Designing a minibinder against FliT

A phenylalanine on a helix of the flagellar protein FliT, from Ammonifex, was the landmark of this site, and the starting 77-residue minibinder surrounded it with hydrophobic side chains. All the structures and binding outcomes here came from computation, and none was measured.

The target: MKLIWDLAEAVNRQVEALKSNSPDDLLAATGEAEEILRTLFQVGLEEPVPTPELKEAVAALREARERLRLLLARAVALDLETVRMWQRLGVKALDCSV

The starting binder: MTKEEIIEEIIDYFFLNAKVAEYLGVDPASFVVKDGEDKVVRVAPSGNRLDGLTEEEIREAIREYFLKKLEEKEKEQ

Folding the sequences together gives this model.
């Protein structure tokens, strides 16, 4: 239960990092989310029957995941446009990790 | 919301997080899960399939893993 809330919060930080165009923040939040996922896989779900509290945590995760999906797609599209602009200007791409 | 739906949400995020890692240029996470016979199976999103599983096979392995762990906890009550 706490793990799912913690995961949702880490995903919200991934979302905020994309909104602020902060690669360092995104890397940190992604690492945090990975550690939580690893623990979740090791422990499994704590309850056989979902409680209202667990359902709320999962709903929060779902909302954060959908926002992350949309913002990541936008970030990838913007990066591709930036590379095309640099190519037209005759400069080498400084960062094309996509 | 059913336990199966909860598990699917976790699986969906597992794969999305791998896309974030790819965007950042770092290796996506991989995890060890056991299949229904208590074997150790390394699970990774596409591109890092060490045991040759497709994405759908990975999803099914994770799904079965979580359901089995829930069954074990149910019996402990």
């Amino acid at each position: 239960m706490k793990l799912i809330w913690d995961l949702a919060e880490a995903v919200n930080r991934q979302v905020e990092a994309l909104k602020s165009n902060s690669p360092d923040d995104l890397l940190a939040a992604t690492g945090e989310a990975e550690e939580i996922l690893r623990t979740l896989f090791q422990v499994g779900l704590e309850e056989p029957v979902p409680t209202p509290e667990l359902k709320e945590a999962v709903a929060a995760l779902r909302e954060a995941r959908e926002r992350l999906r949309l913002l990541l797609a936008r970030a990838v599209a913007l990066d591709l446009e930036t590379v095309r602009m640099w190519q037209r200007l005759g400069v080498k791409a400084l960062d094309c990790s996509v | 919301m059913t336990k199966e739906e909860i598990i699917e949400e976790i699986i969906d995020y597992f794969f999305l997080n791998a896309k974030v890692a790819e965007y950042l240029g770092v290796d996506p996470a991989s995890f060890v899960v056991k299949d229904g016979e208590d074997k150790v199976v390394r699970v990774a999103p596409s591109g890092n399939r060490l045991d040759g599983l497709t994405e759908e096979e990975i999803r099914e392995a994770i799904r079965e893993y979580f359901l089995k762990k829930l069954e074990e906890k149910e019996k402990e009550q």

That phenylalanine was the target's F41. The binder's strand 1 and helix 2 lay against it, while helix 1 ran along a leucine-rich target surface bearing the arginines R62 and R65. Mutated residues always belong to the binder, and the residues they touch to the target.

We began with G36E and K39R, at a loop and a strand position with no lasting target contact. With these mutations, the binder was predicted to bind much as before. Neither new side chain engaged the target, which probably explains the tie, and the starting design stayed.

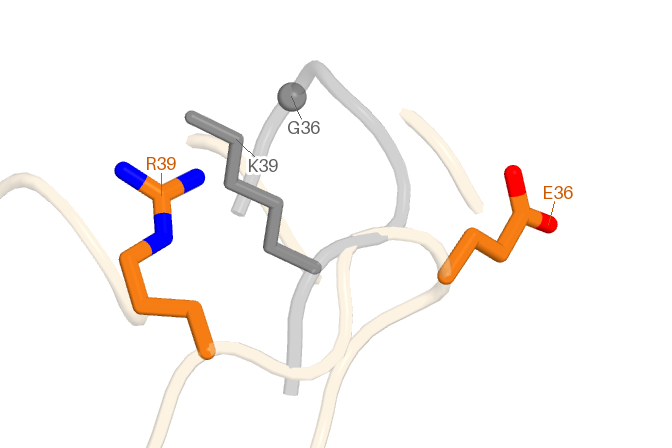
G36E and K39R, with old side chains gray and new ones orange; target residues, blue in close-ups, are too distant to appear. The close-ups each come from a single predicted structure, whose polar contacts are dashed; the text follows the consensus of the predictions, so the two can differ.

The next mutant combined Y23P, S30E, F31P and K73E. Y23 had touched L26, L72, A75, V76 and D79, S30 had grazed R38, F31 had covered L37, R38 and F41, and K73 had hydrogen-bonded to the backbone of V43 and L45. As modeled, the combination appeared to impair binding severely. P23 reached only Q87, P31 kept only F41, and the hydrogen bonds disappeared. Losing both rings was a plausible cause, and proline also tends to disrupt helices and strands.

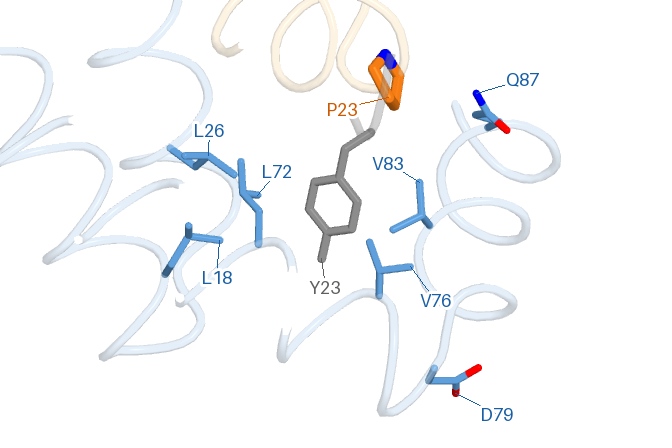
Y23P, with target L26, L72, V76, D79 and Q87.

Then came E9W and A21R in helix 1. E9 had formed salt bridges with R62 and R65, while A21 had no steady partner. Predicted affinity was badly compromised. W9 lay against L7, L61 and R65, and binder I6 lost P50, L54 and V58. A new salt bridge from R21 to E34 apparently could not offset the lost charge pairing and packing.

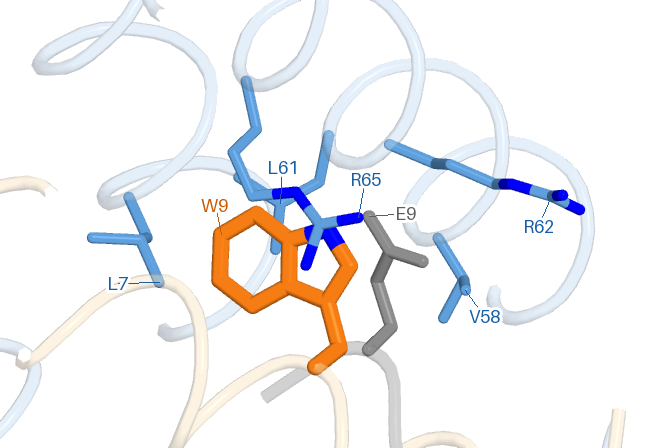
E9W, with target L7, V58, L61, R62 and R65.

E9R, D12S, A29I and K73I together replaced the acids paired with R62 and R65, an alanine resting on E34, and the lysine bonded to the target's backbone. The computed hold on the target was far looser. No reliable binding arrangement emerged, so contacts cannot explain this, although an arginine facing arginines would invite repulsion.

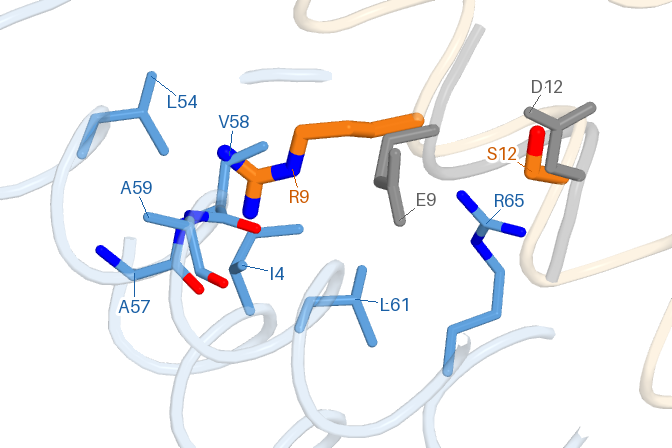
E9R and D12S laid onto the earlier pose, near target V58, L61 and R65.

V40P and V41L in strand 2 came with A44S and L50P in loops, all at positions without steady target contact. Against the best design so far, this mutant likely won on binding, by prediction, and it was carried forward. The new residues stayed off the target too. An effect on the binder's own fold is conceivable, but the contacts offered no explanation.

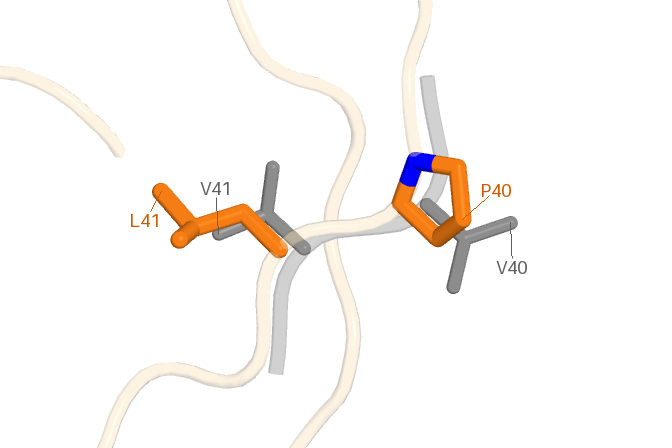
V40P and V41L, with no target residue near enough to draw.

On that background, E9W was paired with L16N. E9 had bridged to R62 and R65, and L16 had nestled against R65, L68 and R69. This binder was expected to bind far less avidly. W9 retained only V58, and N16 merely brushed the leucine's former partners, suggesting a loss of both electrostatic attraction and hydrophobic burial.

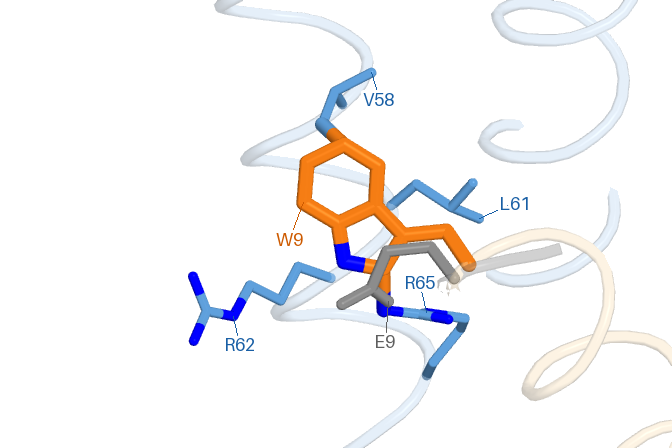
E9W, with target V58, L61, R62 and R65.

Next were Y13A and D38G. In helix 1, Y13 had contacted L7, V11, A33, L37 and R65 and hydrogen-bonded to Q14, while D38 lay off the interface. The modeled pair appeared to enhance binding, and both mutations were kept. A13 scarcely reached the target, but binder N17 gained a hydrogen bond to the backbone of T30, binder V20 met T30, and binder F31 met E34. Removing the ring perhaps let its neighbors settle closer, though neither mutation was tested alone.

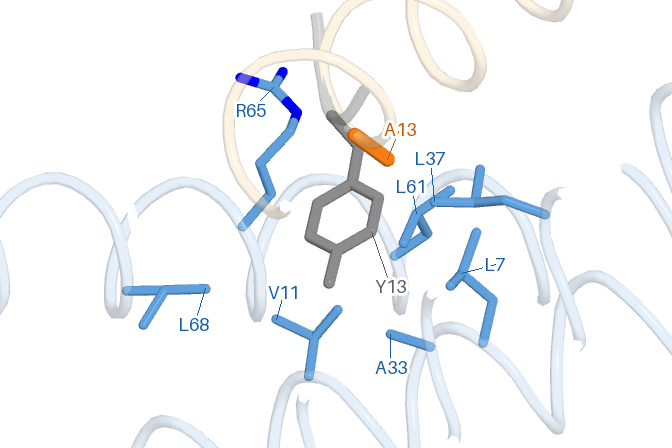
Y13A, with target L7, V11, A33, L37 and R65.

V33I and K73L followed. V33, in strand 1, had touched F41, and K73, in helix 2, had hydrogen-bonded to the backbone of V43 and L45. Predicted affinity improved, making this the best design so far. I33 stayed on F41, while L73 lay along the target loop at E46, E47 and P48. Better nonpolar packing at either position may have outweighed the lost hydrogen bonds.

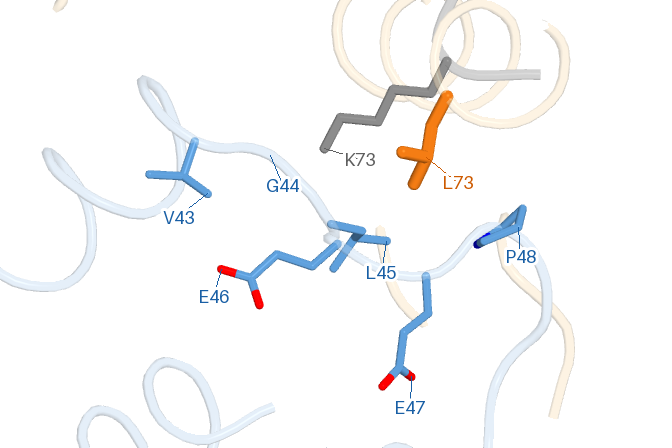
K73L, beside target residues V43 through P48.

Another mutant carried K3D, I6L, F14L and A29E. K3 had skimmed P48 and P50, I6 had sat among L45, P50, L54 and V58, F14 had touched F41, and A29 had touched E34. The modeled hold became much looser. L6 contacted only I4 and L45, L14 added L37, and D3 remained peripheral. E29 gained a salt bridge to R38 but sat near the like-charged E34. Poorer packing at position 6 and that repulsion were both plausible costs.

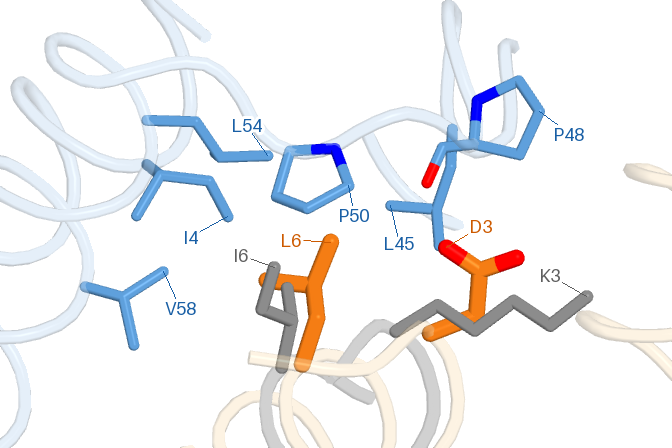
I6L and K3D, with target I4, L45, P48, P50, L54 and V58.

E9D shortened the acid facing R62 and R65, and F31D replaced the ring spanning E34, L37, R38 and F41. Against the best design so far, the pair was predicted to lose heavily on binding. D9 preserved both salt bridges, whereas D31 lost E34 and L37. That made a charge on the hydrophobic patch at position 31 the likelier culprit.

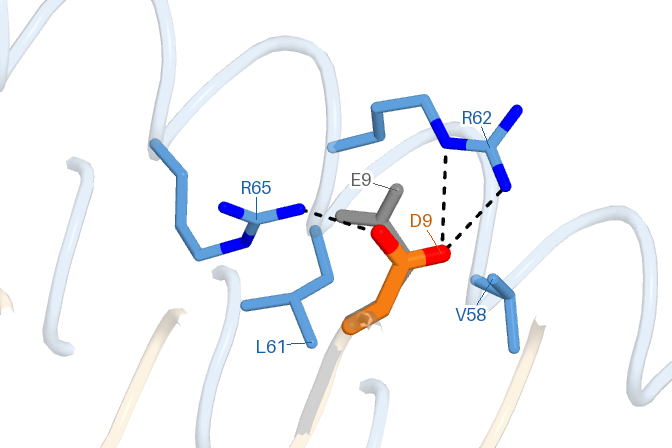
E9D, with target V58, L61, R62 and R65.

K3I and D12G changed a lysine at the fringe of P48 and P50 and an aspartate salt-bridged to R65. In the prediction, this binder bound about as before, and it was not adopted. I3 gained contact with L45 and P50, while G12 gave up the bridge. The effects may have canceled, or both may have been small.

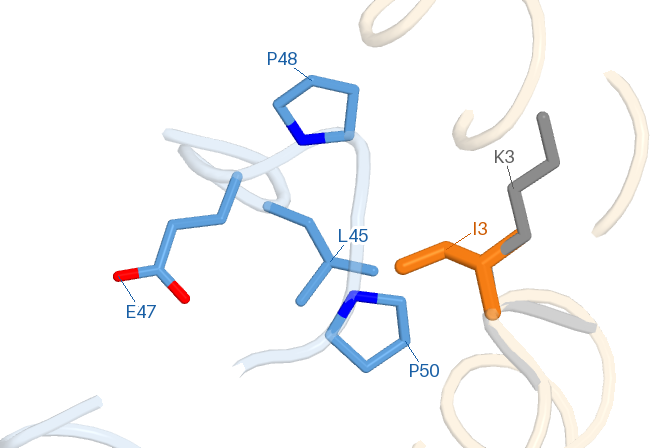
K3I, with target L45, E47, P48 and P50.

M1I and F14Y altered residues that had rested on V58 and F41, respectively. When modeled, they appeared to impair binding greatly. I1 added P50 and K55, and Y14 added L37, but binder A29 lost its hydrogen bond to E34 and binder F31 also left E34. These shifts hardly explained so large a drop, though burying a tyrosine hydroxyl may have been costly.

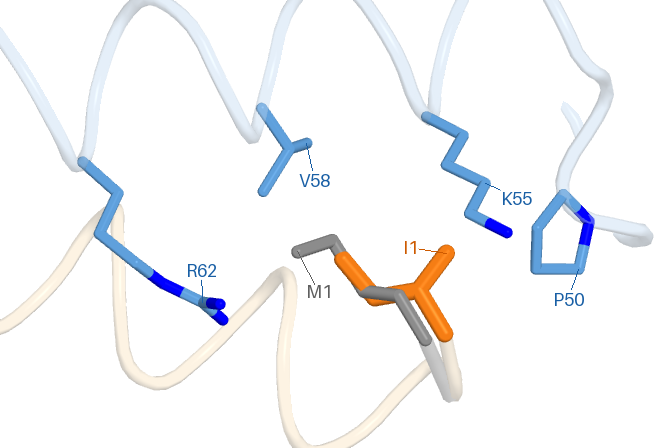
M1I, with target P50, K55, V58 and R62.

E9Q neutralized the partner of R62 and R65, and I10Y enlarged a side chain tucked against I4 and L45. Computed affinity was severely compromised. The binder took a different pose, with Q9 at L27 and Y10 on L18 and L26. Presumably the original arrangement could not tolerate the lost charge, the added bulk, or both.

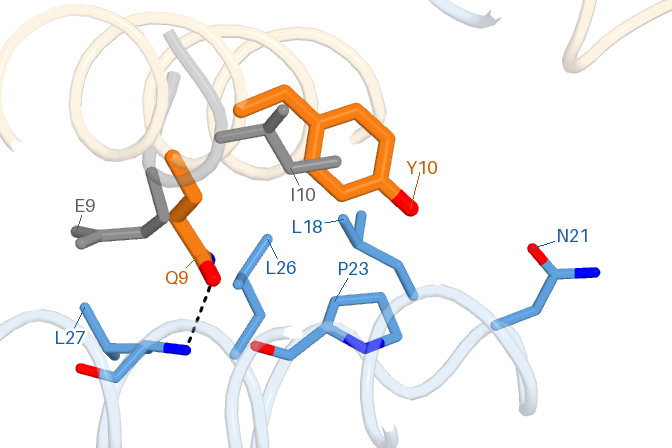
E9Q and I10Y, with the old binder laid onto the new pose near target L18, L26 and L27.

A29D, F31D, L73R and Q77V arrived together. A29 had touched E34, F31 the patch around F41, and L73 the loop from E46 to P48, while Q77 had grazed P48. The predicted grip was far looser. D29, D31 and V77 made no stable contact, and R73 kept only E46. Acids placed near the target's E34 may have been repelled.

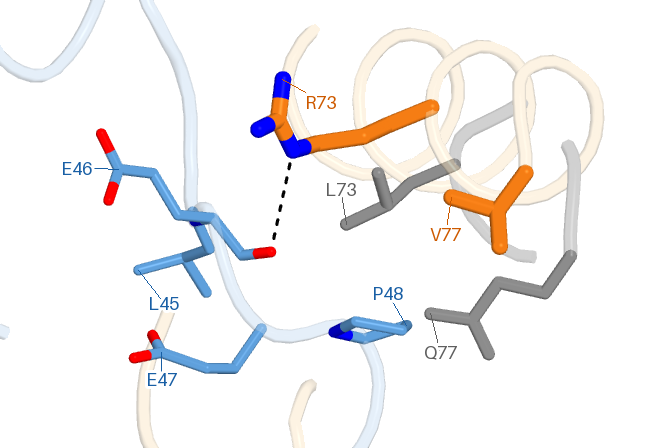
L73R and Q77V, with target L45, E46, E47 and P48.

Then came I7N, L16Q, L24F and K69E. I7 had brushed L45, L16 had met R65, L68 and R69, L24 had covered L26 and L27, and K69 had touched G44. Against the best design so far, the mutant lost on predicted binding. N7 stayed marginal, F24 added P23, and Q16 hydrogen-bonded to the backbone of R65 but lost R69. E69 left the target, and binder F66 lost L40 and G44, so lost packing probably outweighed the gains.

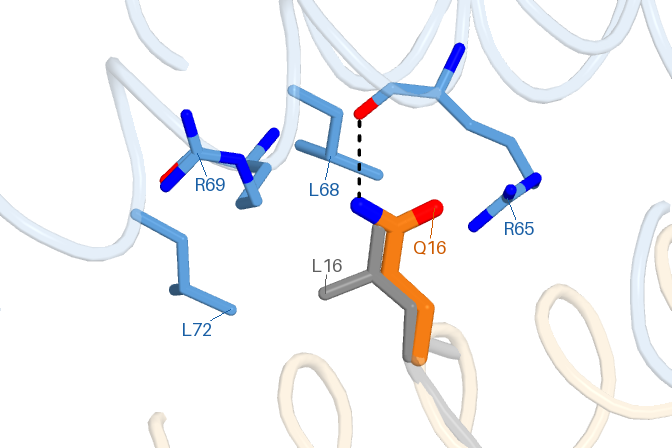
L16Q, with target R65, L68, R69 and L72.

I6L and Y23L changed opposite ends of helix 1, where I6 had contacted L45, P50, L54 and V58, and Y23 had contacted L26, L72, A75 and V76. The binder was expected to bind much less avidly. L6 again shifted to I4 and L45, and L23 made only glancing contacts. Side-chain shape seemed to matter beyond hydrophobicity alone.

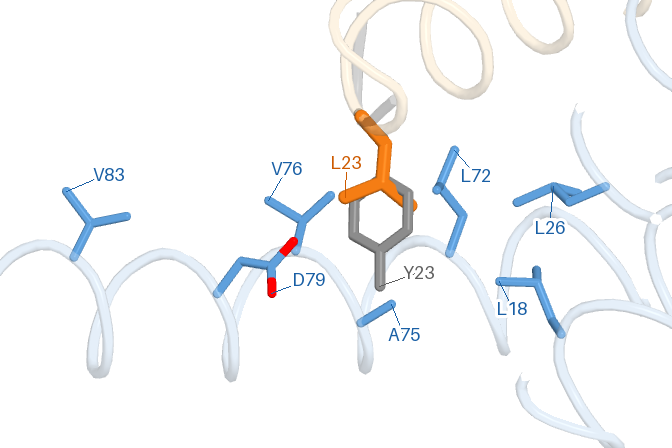
Y23L, with target L18, L26, L72, A75, V76 and D79.

Y23A removed the ring from that same patch, while L70F enlarged a helix 2 residue touching L45. In the model, this appeared to impair binding sharply. F70 added P48, but A23 only skimmed L72, and binder I6 lost L45. Uncovering the tyrosine's patch was a likely cost.

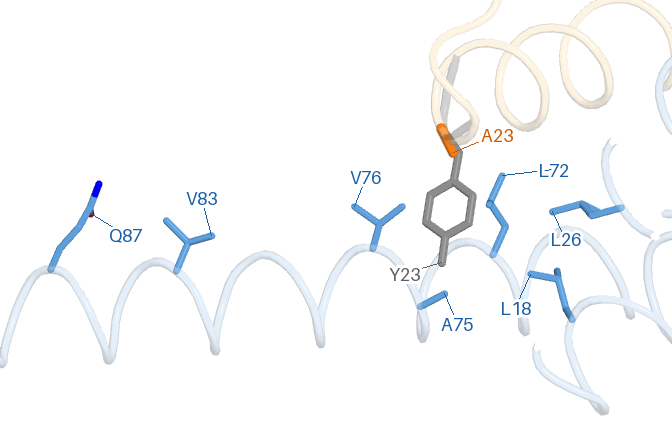
Y23A, with target L26, L72, A75 and V76.

F31L and L73N replaced the ring beside F41 and the leucine along E46, E47 and P48. Expected affinity was greatly compromised. L31 kept L37, R38 and F41 but lost E34, and N73 traded its loop packing for a hydrogen bond to the backbone of L45. That bond apparently did not repay the lost surface contact.

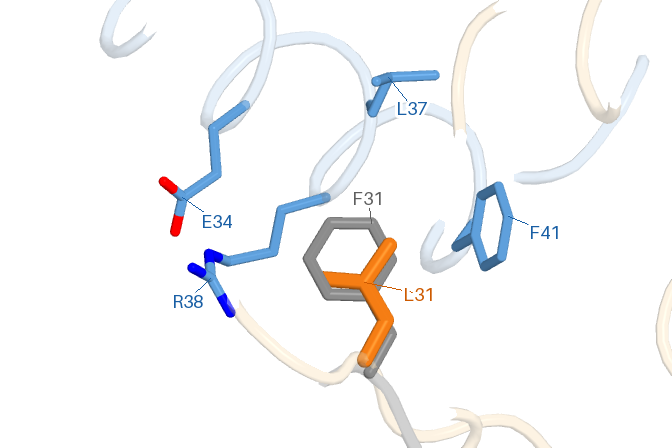
F31L, with target E34, L37, R38 and F41.

K3D, F14I, L73F and E74L were also tried together. K3 had grazed P48 and P50, F14 had touched F41, L73 had lined the loop, and E74 had rested on P48. The computed hold was far looser. D3 remained peripheral, I14 added L37 and L74 kept P48, but F73 retained only E46. Binder N17 and A29 lost hydrogen bonds to T30 and E34, suggesting a wider shift in the fit.

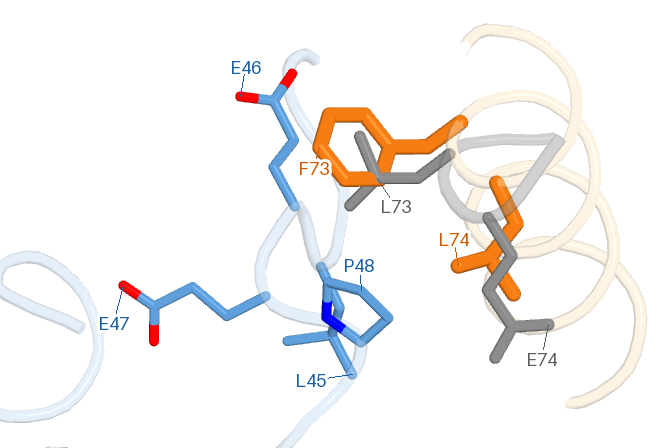
L73F and E74L, with target L45, E46, E47 and P48.

The best design overall carried Y13A, V33I, D38G, V40P, V41L, A44S, L50P and K73L. It was predicted to bind far better than the start, with a confidently modeled interface.

Its sequence: MTKEEIIEEIIDAFFLNAKVAEYLGVDPASFVIKDGEGKPLRVSPSGNRPDGLTEEEIREAIREYFLKKLEELEKEQ

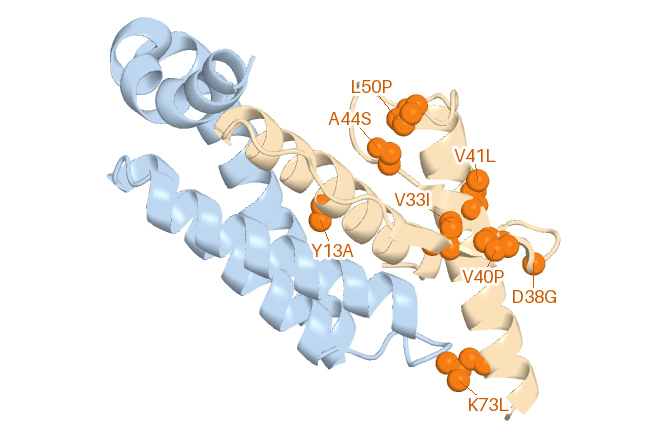
The final complex, with the target pale blue, the binder pale orange and side chains changed from the start as orange spheres.

So what did this target want? The predictions favored a hydrophobic collar around target F41, built from binder F14, F31, I33, I62 and F66, with phenylalanine retained at 14 and 31. Along binder helix 1, they favored isoleucines at 6 and 10 near target L45, an acid at 9 facing R62 and R65, leucine at 16 against L68, and tyrosine at 23 over L26, L72 and V76. Alanine at binder position 13 and leucine at 73, along the target loop, belonged to favored mutants, though each arrived with another mutation.

The predictions disfavored mutants that removed the charge at binder position 9, stripped the rings from 23 or 31, made 16 polar, or placed acids near target E34. Even conservative swaps such as I6L and F14Y appeared only in much poorer mutants. Because mutations always came in groups, each of these preferences remains an inference.